Our target was a GAF domain protein from Frankiaceae, with this sequence: MTYDPGDVAAEIVLALRLRLDADRVTLRLDTPGMNFPCAAESTAPGVRAMTTDNSLDQRGAATAQWIMATRQVLVQPDLTAVDPAPPQPLMDVYGVRAQMLAPVVVADVVTGWLSAHSLRPRPWTEDDAATIKAAATVTAQRIDEVRAGPGYTRWLA

We started from this 91-residue minibinder: SAARRRRLWRRLERLFAEALRDSEDPEFASATPAAARARSRLIVAIISAQIDDASEGMPGDVIRYADRFIRSLRGEGYSEEVLRRLAGMIY

The two are predicted to dock like this:
């Protein structure tokens, strides 16, 4: 049976969304020549998907740069007045009013991040932040195990 | 949250049984939306439990439970090949 991190990316974002009771969860992974494309997305019923939207400057976003520099979970309970500021379309097109970003660190490199979104201001709790941090750790472990494990080449073949 | 964790474990047992039944019918396991949903639901439950364990500082308990449960199926007559396929669906 073929297995790689992409095989479970959809399950990771869905599990996280259900655990947080969030409106959207995305996983973005660094892909050469691209601007952190969305590898997986889970949306609550009625929430607009952003999977195919590559117009946002993810690599240039102040929020992405912040988590790359700090390697900490970014917690933003109300996007209307925050620093670092998110990309403008996040609020204007997708209606996001609160978010958390958690860096996915593999082999000491920020390989991507998980994002959790709420369409209303949300006072993310310490448990919420610990949950997305744990999900980023699980994501990093899955990527690392597949890349380094004895089955990685076998699963790709 | 001992009660929540126990509920997740029982859910995992049910989803393992469902996934095992589907994997023993190759056309069903790979060919139908129902089989695909059952497999996906099992993986989601496992990931959710791993997230829960990691957030509480007890990473890996879900993997150990899954491994022990899969090994116990050997006593029920399942071949090593079937058990390896089931494990591969999770890892």
């Amino acid at each position: 049976m073929t297995y790689d991190p992409g095989d479970v990316a959809a399950e990771i974002v869905l599990a996280l969304r259900l655990r947080l009771d969030a409106d959207r969860v995305t996983l973005r992974l660094d892909t050469p020549g691209m601007n952190f494309p969305c590898a997986a997305e889970s949306t609550a019923p009625g929430v607009r998907a952003m999977t195919t939207d590559n117009s946002l400057d993810q690599r240039g976003a102040a929020t992405a740069q912040w988590i790359m520099a700090t390697r900490q979970v970014l917690v933003q309970p109300d996007l209307t007045a925050v620093d670092p500021a998110p990309p403008q379309p996040l609020m204007d097109v997708y209606g996001v009013r609160a978010q958390m970003l958690a860096p996915v660190v593999v082999a000491d490199v920020v390989t991507g991040w998980l994002s959790a979104h709420s369409l209303r201001p949300r006072p993310w709790t310490e448990d919420d932040a610990a949950t997305i941090k744990a999900a980023a750790t699980v994501t990093a472990q899955r990527i690392d195990e597949v890349r380094a494990g004895p089955g990685y080449t076998r699963w790709l073949a | 949250s001992a009660a929540r964790r126990r509920r997740l474990w029982r859910r995992l047992e049910r989803l393992f049984a469902e996934a095992l039944r589907d994997s023993e019918d190759p056309e069903f396991a790979s060919a139908t939306p129902a089989a695909a949903r059952a497999r996906s639901r099992l993986i989601v439950a496992i990931i959710s439990a791993q997230i829960d364990d990691a957030s509480e500082g007890m990473p890996g308990d879900v993997i150990r439970y899954a491994d022990r449960f899969i090994r116990s199926l050997r006593g029920e007559g399942y071949s090593e090949e079937v058990l390896r396929r089931l494990a591969g669906m999770i890892y």

The site was mostly helical. On the target, one side ran from Val8 to Arg19, and the other took in Thr131 to Glu145 and a tail bearing Tyr152, Trp155 and Leu156. The binder laid its second helix across it, with Ile43, Val44, Ile47 and Ile51 making nonpolar contacts. Every structure and every verdict on binding here came from computation, and none from measurement. Each mutant was built on the best design so far, the baseline, and compared with it.

We began with S40I, Q50D and Y91I together. The binder's Ser40 had hydrogen-bonded to the target's Glu11, Gln50 had rested on Val138 and hydrogen-bonded to Arg142, and the terminal Tyr91 had grazed Arg142 and Trp155. This mutant came out far behind in the prediction, with no reliable placement on the target. Lost hydrogen bonds may have mattered, but no single mutation could be blamed.

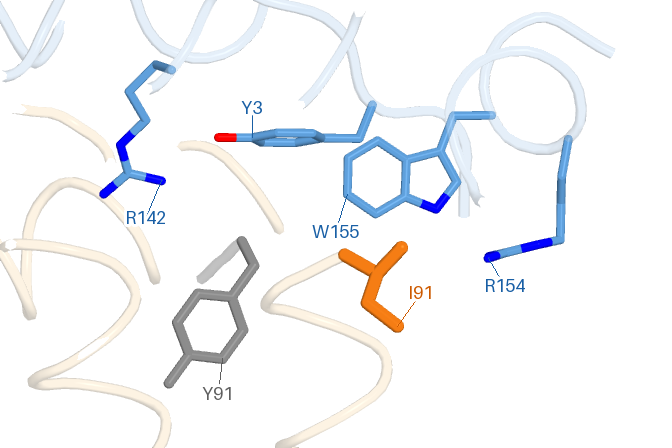
Y91I is overlaid on the baseline's pose near the target's Tyr3, Arg142, Arg154 and Trp155, with the old side chain gray, the new one orange and target residues blue. Here and below, any dashes link polar atoms that lie close in one sampled model; the description keeps to bonds found in a majority of the models.

Next came P59L, in the binder's third helix, where the proline had no consistent contact with the target. The calculation strongly disfavored it. No trustworthy complex emerged, and the contacts offered no explanation.

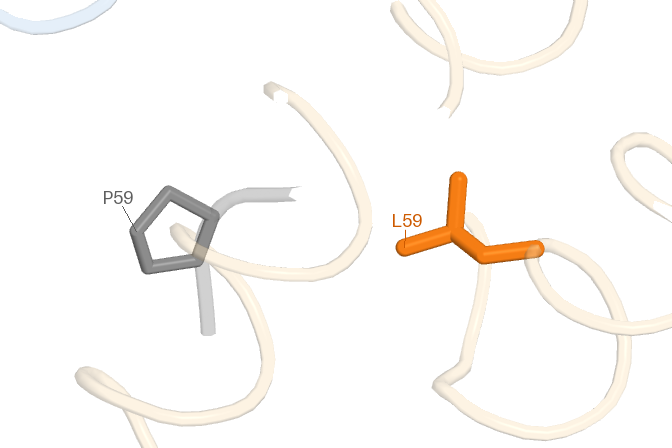
P59L is overlaid on the baseline's pose, with no target residue near enough to draw.

R74K exchanged one positive side chain for another in a binder loop, where the arginine had no regular partner on the target. The mutant fell far behind in the prediction. Its position was uncertain, so I could not trace the loss to a contact.

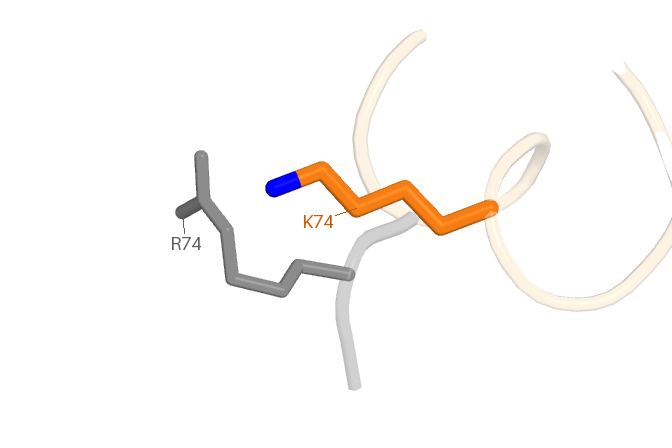
R74K is laid onto the baseline's pose, with no target residue within drawing range.

Then we had R39Y, S55G and G88S. In the binder's second helix, Arg39 had made no lasting contact and Ser55 had rested against the target's Ala130; in the fourth, Gly88 had skimmed the target's Met1. The combination was heavily disfavored by the calculation and could not be docked with confidence. Glycine can loosen a helix, though that was only one possible cause.

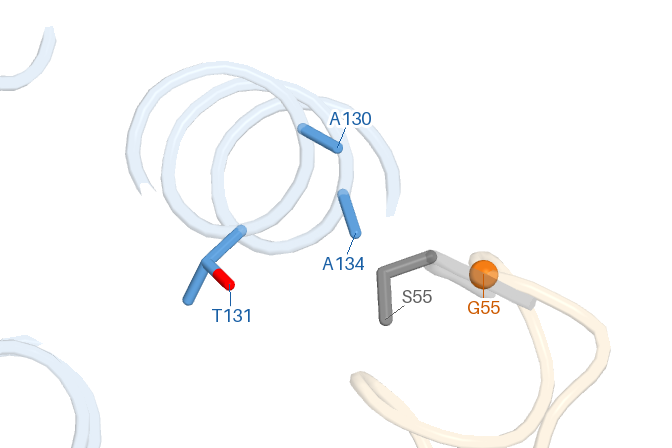
S55G is shown with the target's Ala130, Thr131 and Ala134.

S48Q lengthened a serine on the binder's second helix that had lightly touched the target's Ala15 and Arg19. In the prediction it finished far behind, without a dependable pose. Glutamine may have been too long for the space between the helices.

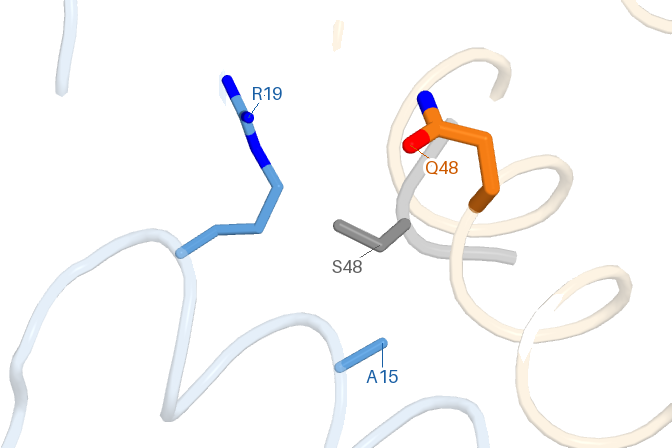
S48Q is overlaid on the baseline's pose beside the target's Ala15 and Arg19.

With S55E, the binder serine lying against the target's Ala130 became a glutamate. The calculation disfavored this by a wide margin and settled on no convincing complex. A larger, negative side chain may have been unwelcome near the target's Asp127 and Asp128.

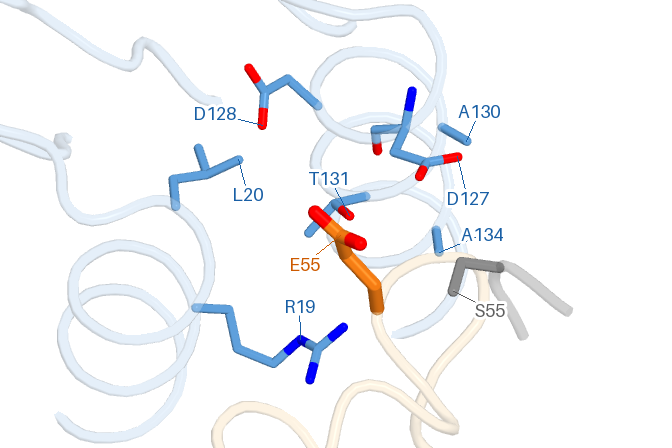
S55E is laid onto the baseline's pose among target residues including Arg19, Asp127, Asp128, Ala130 and Thr131.

Another mutant combined A29W, S55A and Y91F. The binder's Ala29 sat in a loop without steady target contact, Ser55 lay against the target's Ala130, and Tyr91 grazed Arg142 and Trp155. This one came out far ahead in the prediction and became the baseline, carrying all three mutations forward. Trp29 still had no regular partner, Ala55 brushed Ala130 and Ala134, and Phe91 added a light touch on Tyr152. The binder's Ser40 also nestled against Glu11. Alanine suits a helix, and phenylalanine is less polar than tyrosine, but these modest contact changes neither explained so large a gain nor singled out its source.

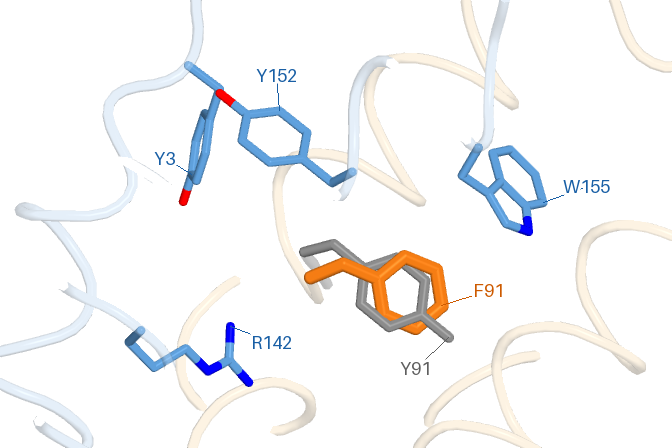
Y91F is shown with the target's Tyr3, Arg142, Tyr152 and Trp155.

R84E reversed a charge in the binder's fourth helix, where the arginine had leaned on the target's Leu156. The prediction put it about level, and the baseline stayed. Glu84 lost that contact, while the binder's Ser48 gained a hydrogen bond to Arg19. Apparently the arginine's contact was dispensable, or its loss was offset.

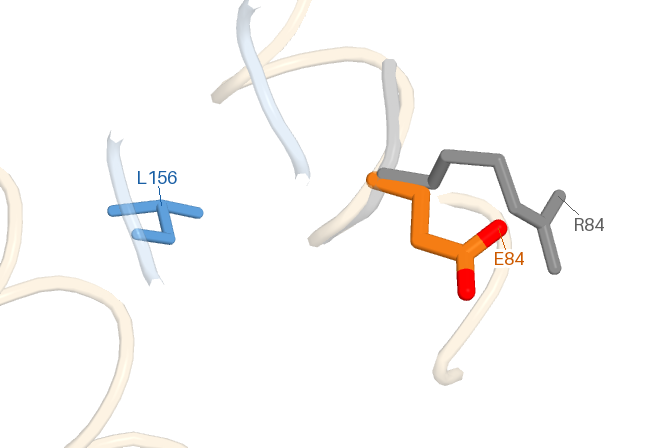
R84E is shown beside the target's Leu156.

Q50K replaced the binder glutamine that rested on the target's Val138 and hydrogen-bonded to Arg142. The calculation favored the mutant, so Lys50 joined the baseline. Lysine kept the Val138 contact but gave up the hydrogen bond. Arg142 now bonded to the backbone of the binder's Gly88 instead of Ile90, and the binder's Ile70 left Trp155. My reading was that lysine's long hydrocarbon stem still covered the valine while Arg142 found a better arrangement. Charge alone would hardly have suggested a lysine so near an arginine.

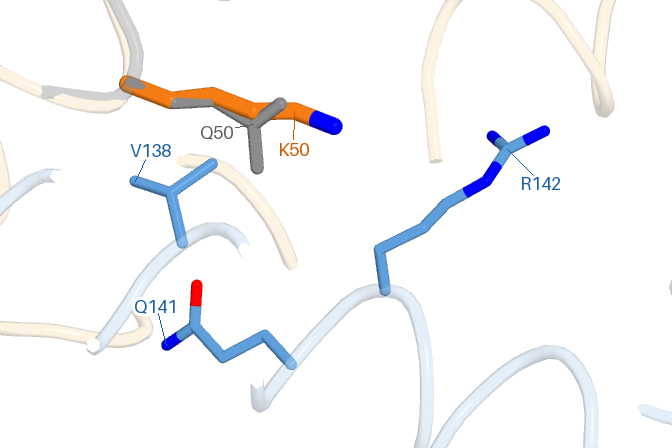
Q50K is shown with the target's Val138, Gln141 and Arg142.

I43P put proline into the binder's second helix, where isoleucine had covered the target's Val8 and Glu11. It came out behind in the prediction. Pro43 reached only Glu11, the binder's Ser40 lost its hold on that glutamate, and Gly88 lost its bond to Arg142. A new salt bridge from the binder's Arg37 to Glu11 and the return of Ile70 to Trp155 did not compensate. Uncovering Val8 probably hurt, and proline, lacking a backbone NH, may also have distorted the helix.

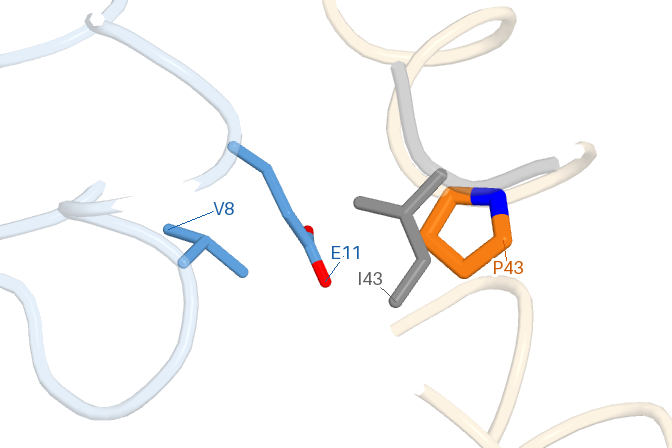
I43P is shown with the target's Val8 and Glu11.

We then tried S40N, I43Y and I63S. The binder's Ser40 had hydrogen-bonded to the target's Glu11, Ile43 had covered Val8 and Glu11, and Ile63, in the third helix, had met Trp155. The calculation strongly disfavored the set. Asn40 merely brushed Glu11, Tyr43 kept Glu11 but missed Val8, and Ser63 had no steady contact, although Ile70 again reached Trp155. Any of those losses could have contributed; notably, Val8 had also slipped away with proline at 43.

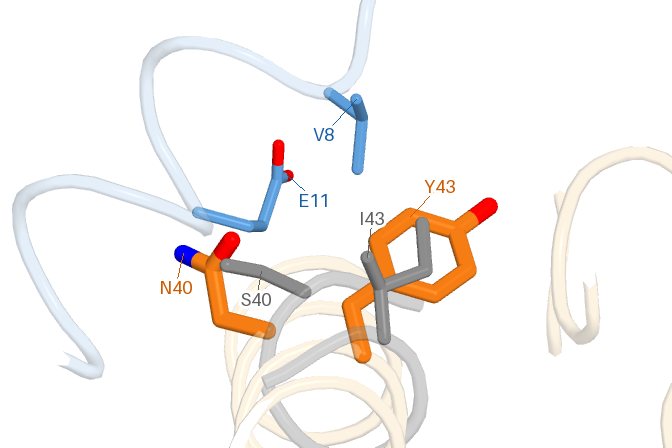
I43Y and S40N are shown with the target's Val8 and Glu11.

V44I, R84F and G88A came as a group. The binder's Val44 had sat against the target's Glu11, Leu14 and Ala15, Arg84 now lay by Gly151, and the backbone of Gly88 bonded to Arg142. The prediction placed this mutant behind the baseline. Yet Ile44 kept the same neighbors, Ala88 kept the bond, and Phe84 met Tyr152 and Leu156. Crowding from the added bulk was conceivable, but the contacts did not account for the loss.

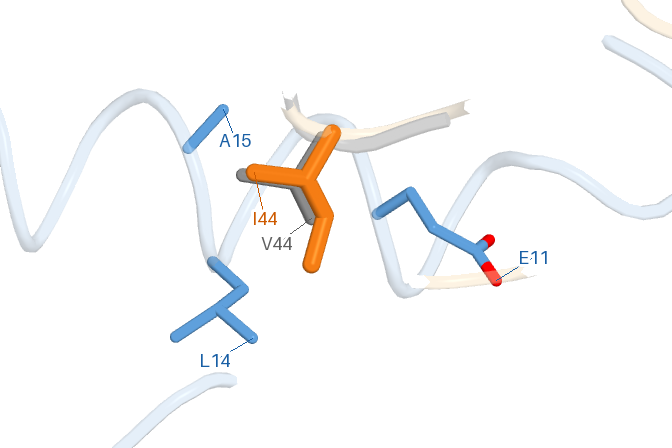
V44I is shown with the target's Glu11, Leu14 and Ala15.

In the next mutant we had K50V, A55V and A87L. The binder's Lys50 had lain across the target's Val138, Ala55 had skimmed Ala134, and Ala87, in the fourth helix, had rested on Tyr152. It landed far behind in the prediction, and the binder shifted on the target. Val50 only grazed Val138, Val55 pressed on Ala130 and Thr131, and Leu87 spread over Tyr152, Trp155 and Leu156. The backbone of Phe91 also bonded to Arg142. Perhaps the bulkier residues pushed the binder out of place, or valine was too short at 50; either way, extra nonpolar contact did not guarantee a gain.

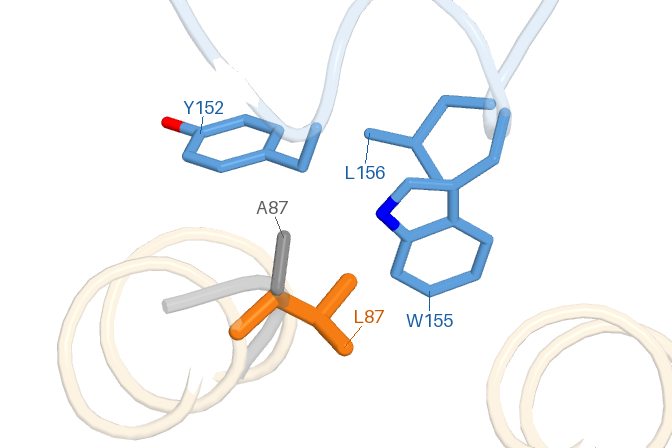
A87L is shown with the target's Tyr152, Trp155 and Leu156.

D52F changed the aspartate in the binder's second helix that formed a salt bridge with the target's Arg19. The mutant was sharply disfavored by the calculation. Phe52 lay against Arg19, but the charge pairing was gone, as was the bond from the binder's Gly88 to Arg142. An aromatic ring can associate with arginine, yet here it seemed a poor substitute for a negative charge.

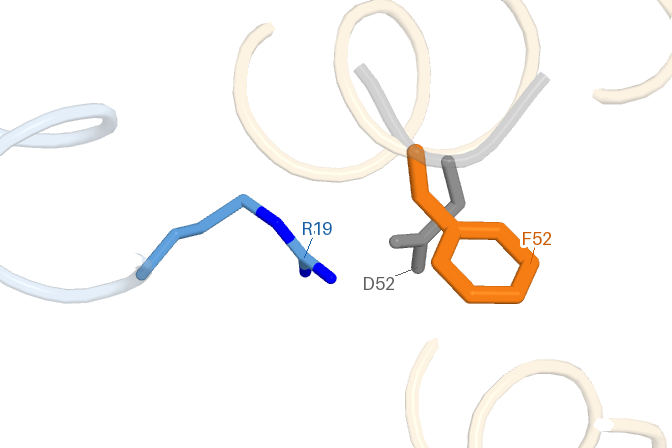
D52F is shown beside the target's Arg19.

I47V trimmed a carbon from a binder residue set against the target's Glu11, Ile12 and Ala15. Neither design pulled ahead in the prediction, so we kept isoleucine. Val47 gave up Glu11 but held Ile12 and Ala15, suggesting that the nonpolar contacts were the ones that counted.

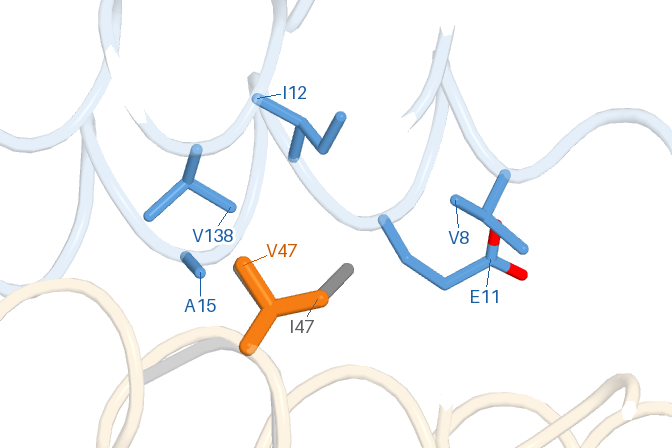
I47V is shown with the target's Val8, Glu11, Ile12, Ala15 and Val138.

P59L then came up again. In this baseline, the binder's Pro59 lightly touched the target's Thr137 and Gln141. The mutant came out ahead in the prediction and became the new baseline. Leu59 settled against Thr137, Val138 and Gln141, and the binder's Ser48 gained a backbone hydrogen bond to Arg19. The same mutation had been strongly disfavored in the starting design, where the proline had no steady contact. Presumably the intervening mutations had brought this position close enough for leucine's nonpolar reach to be useful.

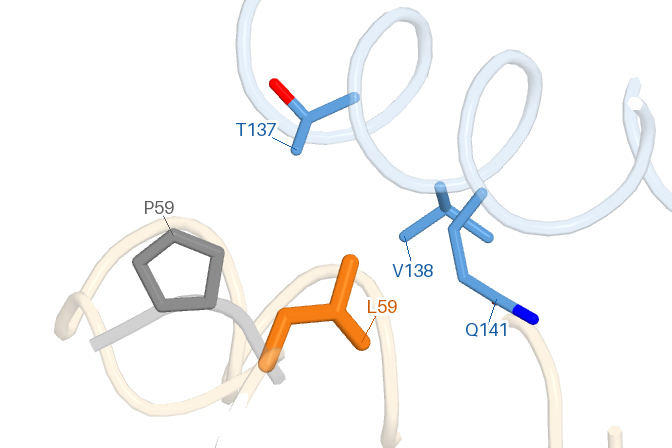
P59L is shown with the target's Thr137, Val138 and Gln141.

F91L altered the binder's terminal residue, which by now lay against the target's Glu145 and Trp155 and bonded to Gln141 through its backbone. The calculation found little to choose between them, and phenylalanine stayed. Leu91 preserved all those interactions. Elsewhere, the binder's Trp29 and Ile43 reached Tyr3 and Lys50 drew near the like-charged Arg142, while Ser40 fitted less closely against Glu11 and Arg74 lost its bond to the Leu156 backbone. An aromatic ring seemed unnecessary at 91 in this setting.

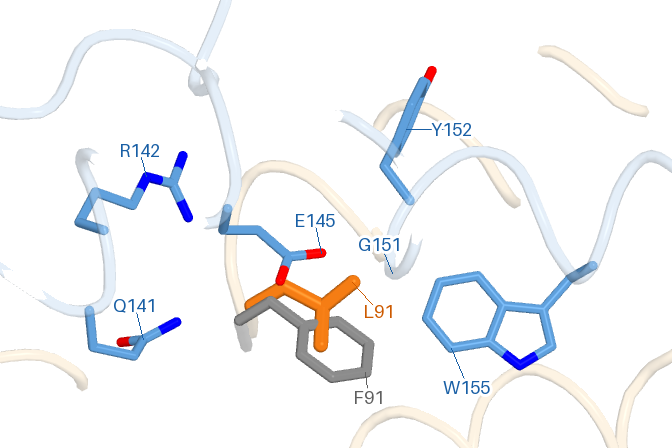
F91L is shown with target residues including Gln141, Arg142, Glu145, Tyr152 and Trp155.

E80L replaced a glutamate in the binder's fourth helix that just brushed the target's Leu156. The prediction was essentially a draw, and the baseline held. Leu80 made fuller contact with Leu156, but the binder's Ser48 lost its backbone bond to Arg19 and Ala54 parted from Thr137. The gain and the losses may have cancelled.

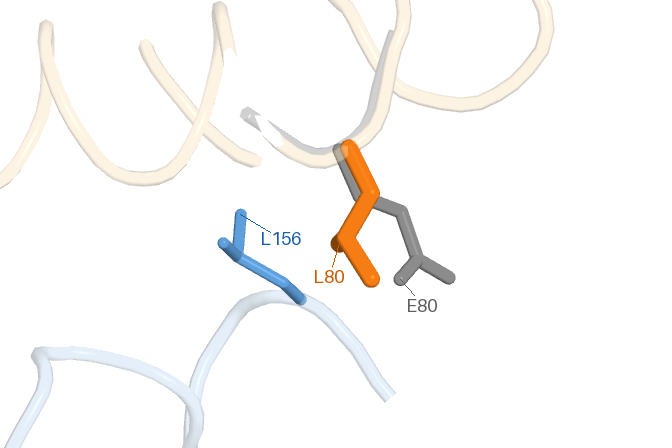
E80L is shown beside the target's Leu156.

The best design therefore carried A29W, Q50K, S55A, P59L and Y91F. It came out far ahead of the start in the prediction, with a confidently modelled interface, and this was its sequence: SAARRRRLWRRLERLFAEALRDSEDPEFWSATPAAARARSRLIVAIISAKIDDAAEGMLGDVIRYADRFIRSLRGEGYSEEVLRRLAGMIF

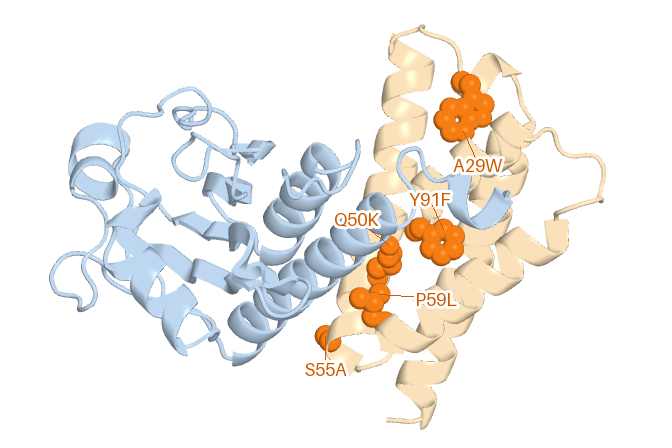
The final complex is shown with the target pale blue, the binder pale orange and side chains that differ from the start as orange spheres.

So what did this target want? The predictions favored a binder helix with medium-sized nonpolar side chains: Ile43 over the target's Val8, Val44 by Leu14 and Ala15, isoleucine or valine at 47 against Ile12 and Ala15, and Ile51 by Arg19 and Ala135. Around them, they favored Asp52 pairing with the target's Arg19, a small Ser48 bonding to that same arginine, and Ser40 bonding to Glu11. Over the target's Val138 they preferred a long Lys50, joined by Leu59 once the rest of the design suited it. Alanine at 55 belonged to the favored combination, though it was never tested alone.

Toward the target's tail, the favored model set the binder's Ile70 and Arg71 against Trp155 and Leu83 against Leu156, with Arg74 bonding to the target's backbone. The binder's own backbone met Arg142 at Gly88 and Gln141 at position 91, where phenylalanine and leucine served about equally. Changes at 80 and the charge reversal at 84 brought no predicted benefit.

The predictions argued against proline at 43, glutamine at 48, glutamate at 55, lysine at 74 in the starting design, and trading the salt bridge at 52 for a ring. Above all, they favored keeping the central helix and its polar partners in place, and judging any added bulk within the particular design that had to accommodate it.